Engineer: The target is an RNA-binding S4 domain-containing protein from Actinomycetota: MTSEPVIEVPIHDDAIRLGQLLKLSGVVEDGAEARELIQTGRVSVDGEVETRRAHQVAPGSRVELPGVVLTVVHAGTES

The starting nanobody is: DVQLQASGGGSVQAGGSLRLSCVASQNIDERYSLGWYRQVPGSQRERVALILGNLIRYAGSVEGRFTISRDNAKNSIYLQMNNLKPEDSAVYYCRAMFGTEYWGQGTQVTVSS

Backbone model:
């Protein structure tokens, strides 16, 4: 079983809405595209399908999409 | 900063093919959301194709005709354009995004009937 690429997405706040995370990562262009992707059940957060674009995602969470995995981290966590 | 250099544009008859290339000045790996966009004068730039990791998305008007790809060893992004139509005529731009957007200079594609 081949793992999908895992991409770290830094955020400055304590959490980010799922739809905004997808915009920040460059997966979608706008909120309408984000809502469509999320509401069709293509996105999982920490192993569970999430259909709410306003769901808060915190650093340490794993967000899975077809073809890519996003991990949320604190901005400035680099050495 | 990432600098992007797009090339491969030109003139072609309808039904023809072109392959666009975009070379980055530094290593672009799977963390970057890479895309091709196009713009005709007087219109907004529109996304044609996106690749992030193994996720690929196309604009509906080009699906089945265009293929985006990446070659990390060559720091390059490609757009294979087949069965070209006059409405595909535009300036094409490559984009790389990881927190910040980086854009290439455009390359003109002109499709004549």
């Amino acid at each position: 079983m081949t793992s999908e690429p895992v991409i770290e997405v830094p955020i400055h706040d304590d959490a980010i809405r799922l739809g905004q995370l997808l915009k920040l990562s460059g997966v979608v262009e706008d909120g309408a595209e984000a809502r469509e992707l999320i509401q069709t059940g293509r996105v999982s957060v920490d192993g569970e399908v999430e259909t709410r674009r306003a769901h808060q995602v915190a650093p340490g969470s794993r967000v899975e999409l077809p073809g890519v995995v996003l991990t949320v981290v604190h901005a400035g966590t680099e050495s | 900063d990432v600098q992007l250099q797009a090339s491969g544009g030109g003139s072609v008859q309808a039904g023809g093919s072109l392959r666009l290339s975009c070379v980055a000045s530094q290593n672009i790996d799977e963390r970057y959301s890479l895309g091709w966009y196009r713009q005709v004068p007087g219109s907004q730039r529109e996304r044609v194709a996106l690749i992030l990791g193994n996720l690929i998305r196309y604009a509906g008007s080009v699906e089945g005709r265009f293929t985006i790809s990446r070659d990390n060893a060559k720091n390059s992004i490609y757009l294979q354009m087949n069965n070209l139509k006059p409405e595909d005529s535009a300036v094409y731009y490559c984009r790389a995004m990881f927190g910040t957007e980086y854009w290439g200079q455009g390359t003109q594609v002109t499709v004549s009937s």

How does it sit, numbering each chain sequentially rather than by an antibody scheme?

Analyst: Binder L50, L52 and L55 cover a hydrophobic patch formed by target I7, V27 and V68. Binder R47, R57 and R95 form salt bridges at target E29 and E33, while binder S33 and M97 rest against target G26. Every structure and binding outcome here is computed, not measured.

Engineer: The first trial is E30M+L52P+L55Q. The old residues touch target P5, I7, and V27 with V68, respectively. What happens?

Analyst: It is predicted to bind much more weakly, with no reliable pose. Proline and glutamine probably cover the hydrophobic patch poorly, though the three effects cannot be separated.

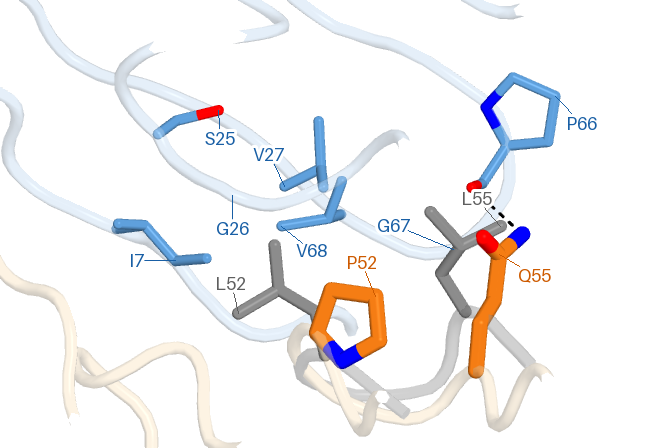
L52P+L55Q near target I7, V27 and V68, with old side chains gray, new ones orange and target residues blue. Each close-up shows one of several predicted models, with close polar atoms joined by dashes; the text goes by what most predictions agree on, which may be fewer bonds.

Engineer: What about S33L+L55V+F98L? S33 hydrogen-bonds to the target G26 backbone, L55 meets target V27 and V68, and F98 grazes target E8.

Analyst: Predicted binding is far weaker, and the placement is uncertain. Leucine may crowd target G26, or the shorter valine may fall short of the patch.

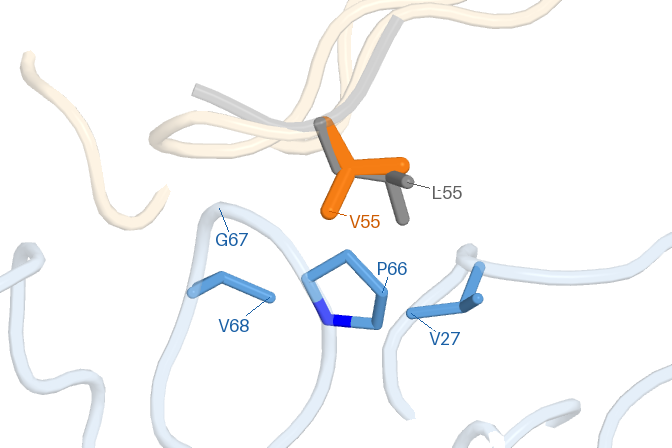
L55V overlaid on the earlier pose, beside target V27 and V68.

Engineer: And E30I+F98H+T100I? E30 lies against target P5, F98 skims target E8, and T100 has no consistent contact.

Analyst: This is predicted to bind more tightly and becomes the running best. I30 still touches target P5, H98 hydrogen-bonds to target E78, and I100 finds no steady partner. Histidine offers a hydrogen-bond donor that phenylalanine lacks, and isoleucine may suit proline's nonpolar ring, so either could contribute.

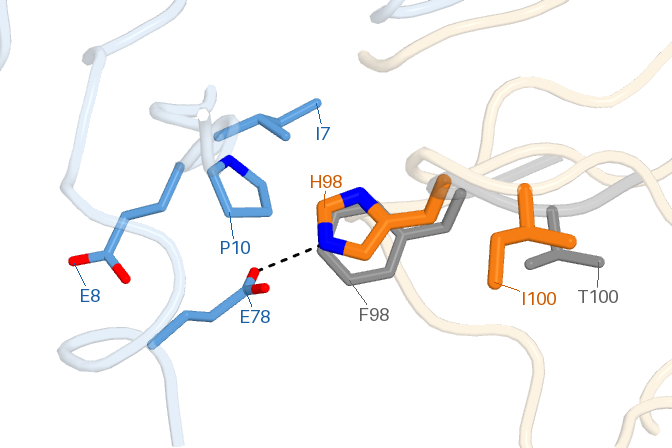
F98H+T100I with target E8, P10 and E78.

Engineer: From there, how does L52P+H98F+G99S fare? L52 covers target I7 and V68, H98 bonds to target E78, and G99 brushes target L24.

Analyst: It is expected to bind far more weakly and has no dependable pose. Proline could distort CDR2, and phenylalanine cannot preserve histidine's hydrogen bond.

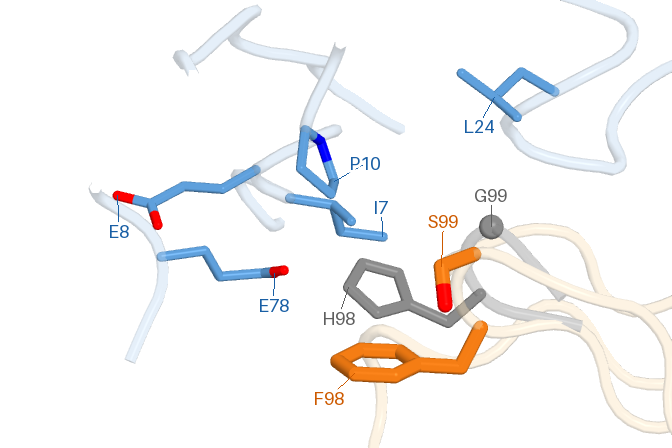
H98F+G99S overlaid on the earlier pose, near target L24 and E78.

Engineer: S33V+L50Y+L55Y changes the serine at target G26 and two leucines on target V27. What follows?

Analyst: Modelled binding falls steeply, leaving no trustworthy pose. All three side chains grow, so crowding is plausible.

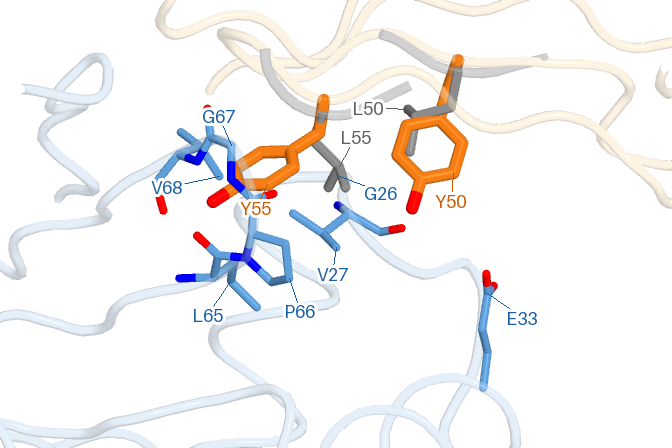
L50Y+L55Y overlaid on the earlier pose, around target V27 and V68.

Engineer: What does S33A do alone, where serine bonds to the target G26 backbone?

Analyst: The variant is predicted to bind more tightly, so A33 joins the running best. Alanine stays against target G26 without the hydrogen bond. Perhaps that bond did not repay the cost of stripping water from serine's hydroxyl.

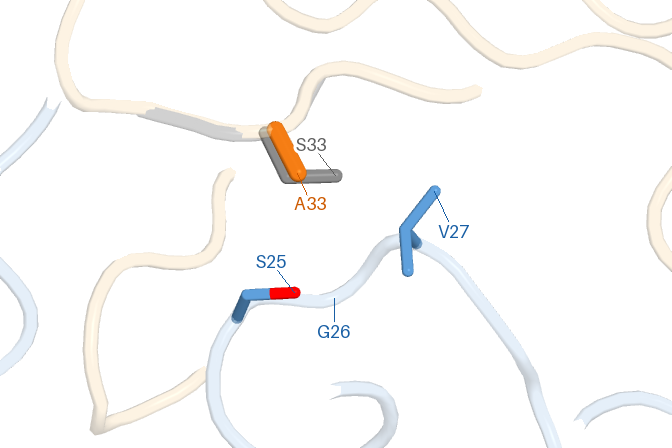
S33A beside target S25, G26 and V27.

Engineer: Next is A33N+R57Y+H98Y. Binder A33 touches target G26, R57 pairs with target E33 and E36, and H98 bonds to target E78.

Analyst: That is predicted to bind more weakly, in a shifted pose. N33 bonds to the target E8 backbone, Y57 only grazes target E29, and Y98 meets target P10, A75 and G76. Binder R47 gains contacts, but I30 leaves target P5 and Y37 leaves target E29. The new contacts apparently cannot make up for these losses and R57's salt bridges.

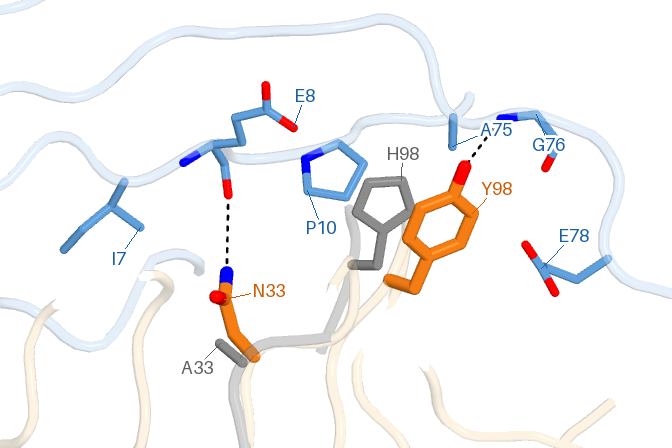
A33N+H98Y near target E8, P10, A75 and G76, with the old binder overlaid on the new pose.

Engineer: How about G53D? That glycine lightly contacts target P5, I7, G67 and V68.

Analyst: This substitution alone makes predicted binding much weaker, with no clear pose. There may be no room for a side chain, or the CDR2 turn may need glycine's flexibility.

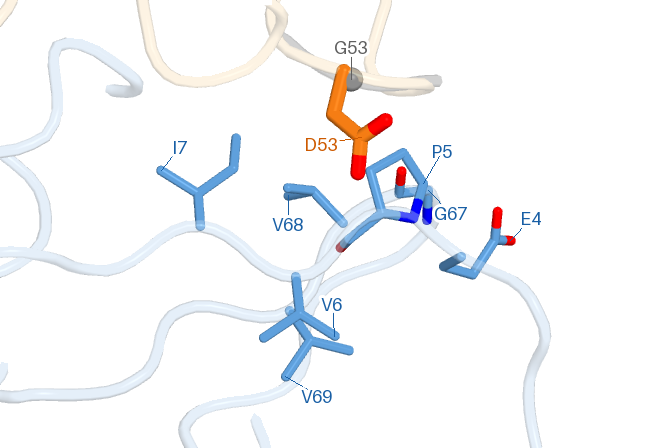
G53D overlaid on the earlier pose, among target P5, I7, G67 and V68.

Engineer: And I30S+L52V+R95Q? I30 touches target P5, L52 touches target I7 and V68, and R95 engages target E29 and the G26 backbone.

Analyst: It is predicted to bind far more weakly, and its contacts are uncertain. Smaller residues probably reduce hydrophobic packing, while neutral glutamine cannot form a salt bridge.

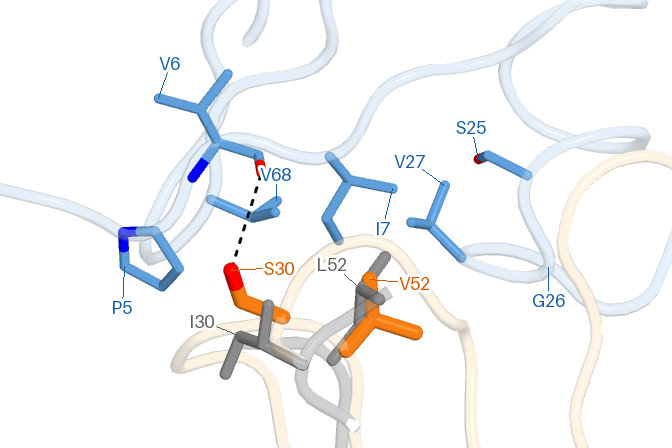
I30S+L52V near target P5, I7 and V68.

Engineer: I30W+L55F+R95Y puts aromatics where the binder meets target P5, V27 and E29, respectively. What is the result?

Analyst: Much weaker binding is predicted, without a settled pose. The rings may not fit, and tyrosine removes a positive charge facing an acidic residue.

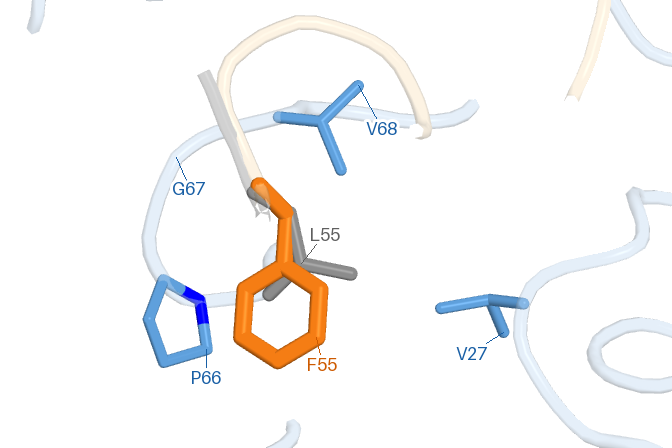
L55F overlaid on the earlier pose, near target V27 and V68.

Engineer: What about just L55N, at the leucine resting on target V27?

Analyst: It is modelled to bind much more weakly, with no reliable placement. Asparagine is close to leucine in size but polar, which suggests that hydrophobicity matters here.

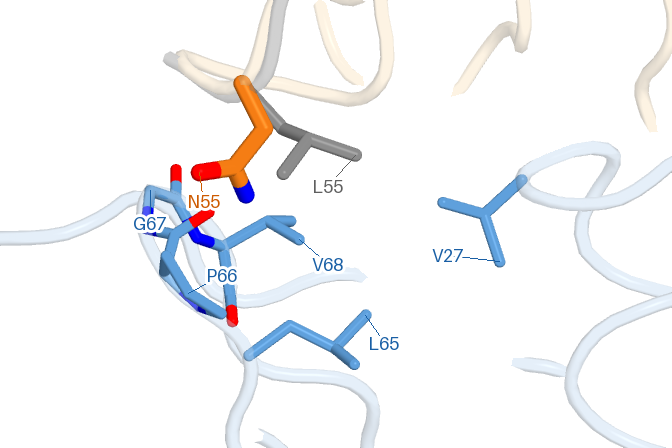
L55N overlaid on the earlier pose, beside target V27, P66 and V68.

Engineer: G53K puts a positive charge at the glycine skimming target P5, I7, G67 and V68. How does that compare?

Analyst: Predicted binding drops far below the running best, again without a credible pose. Since both charges fare badly, space or backbone shape is the likelier constraint.

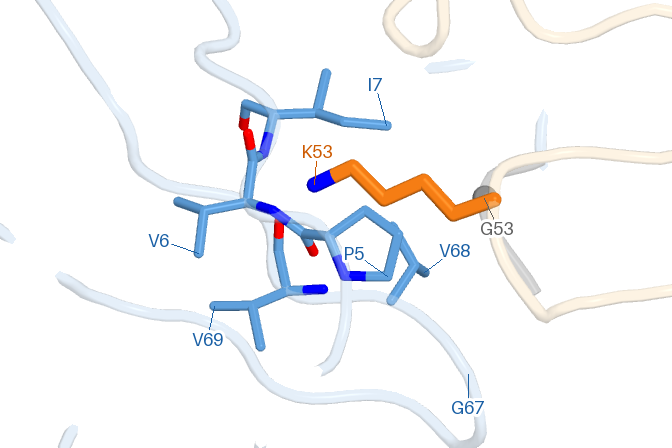
G53K overlaid on the earlier pose, among target P5, I7, G67 and V68.

Engineer: Consider I30L+L52F+R95S. The old residues contact target P5, I7 with V68, and G26 with E29, respectively.

Analyst: This combination is predicted to bind much more weakly. L30 retains target P5, and F52 spreads across target I7, S25, V27 and L70. However, S95 has no stable partner, binder Y37 loses target E29, and binder R31 loses its salt bridge to target E78. Broader packing seemingly cannot offset those polar losses.

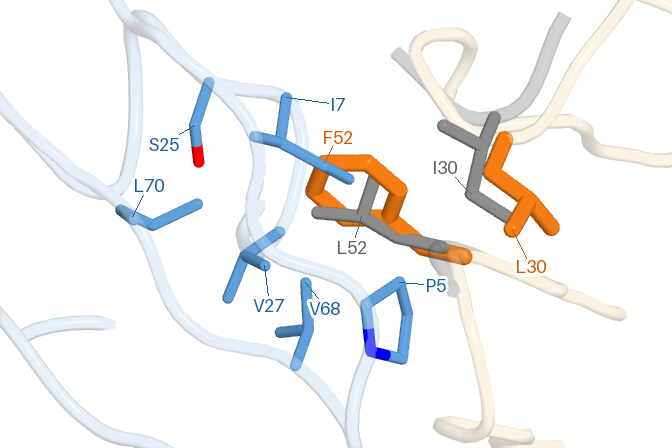
I30L+L52F with target P5, I7, S25, V27 and L70.

Engineer: What does H98F do by itself, given histidine's bond to target E78?

Analyst: The reversion is predicted to bind more weakly. F98 merely brushes target E8, and binder R31's bridge to target E78 also disappears. This isolates a benefit from histidine, probably through holding that glutamate alongside R31.

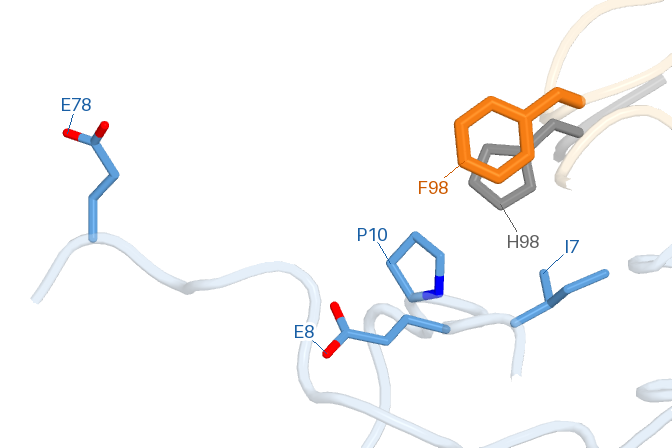
H98F near target E8, P10 and E78.

Engineer: And R31V+L50N+L52M? R31 contacts target I7 and E78, L50 sits on target V27, and L52 covers target I7 and V68.

Analyst: Expected binding is weaker. V31 keeps target I7, N50 bonds to the target G26 and V27 backbone, and M52 touches target I7, S25 and V27. Yet binder R47 loses its bonds to target V27 and E29, and target E78 loses its bonds to binder positions 31 and 98, which may explain the decline.

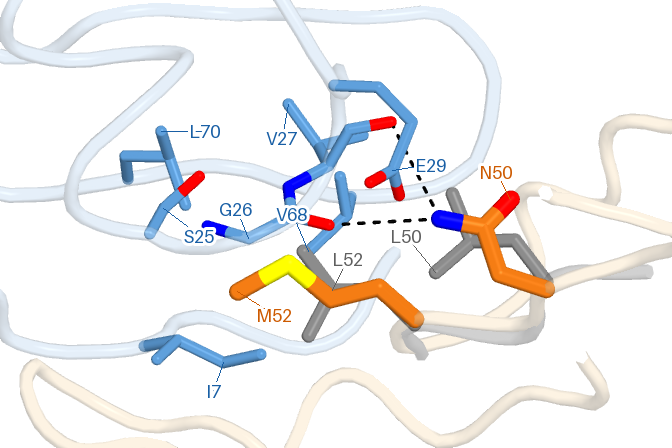
L50N+L52M near target I7, S25, G26 and V27.

Engineer: How does I30Y+A33S+M97F fare? I30 meets target P5, A33 meets target G26, and M97 lies across target L24 and G26.

Analyst: It is predicted to bind far more weakly. Y30 keeps target P5 and S33 regains its backbone bond, but F97 only skims target L24 and S25. Binder R31 loses its bridge to target E78, while binder R47 and L50 lose contacts with target V27. Rigid rings may unsettle the fit, though no single substitution can be blamed.

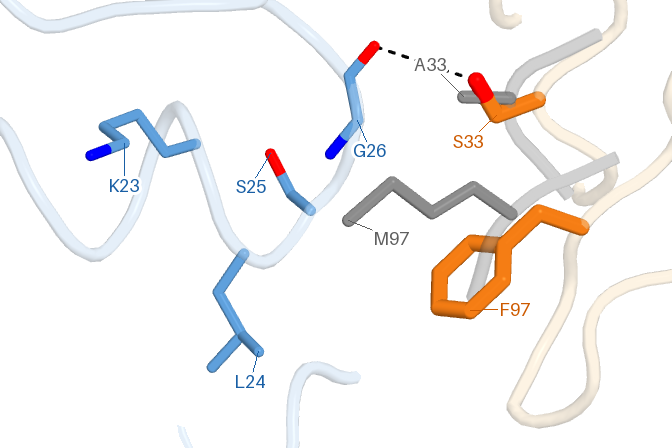
A33S+M97F beside target L24, S25 and G26.

Engineer: Which design comes out best overall?

Analyst: The one carrying E30I+S33A+F98H+T100I is predicted to bind much more tightly than the start, with moderate confidence in its interface. Its sequence is: DVQLQASGGGSVQAGGSLRLSCVASQNIDIRYALGWYRQVPGSQRERVALILGNLIRYAGSVEGRFTISRDNAKNSIYLQMNNLKPEDSAVYYCRAMHGIEYWGQGTQVTVSS

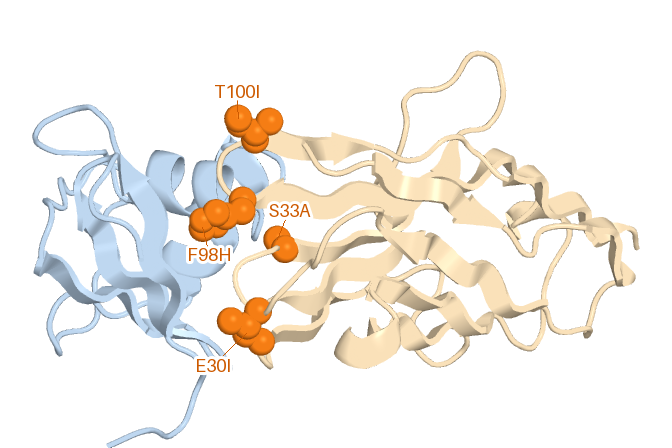
The final complex, with the target pale blue, the binder pale orange and the side chains changed from the start as orange spheres.

Engineer: So what does this target want from a binder?

Analyst: The predictions favor leucines at binder positions 50, 52 and 55 over target I7, V27 and V68, flanked by I30 on target P5 and M97 on target L24. Around them, they favor binder R47, R57, R95 and Y37 facing the acidic target E29, E33 and E36, and binder R31 and H98 holding target E78. Close approaches suit small residues, namely alanine at binder 33 and glycine at 53.

Single substitutions argue against charged side chains at 53, asparagine at 55, phenylalanine at 98 and serine at 33. Proline at 52, added aromatic bulk and removal of the arginines also look unfavorable, though that evidence comes only from combined substitutions.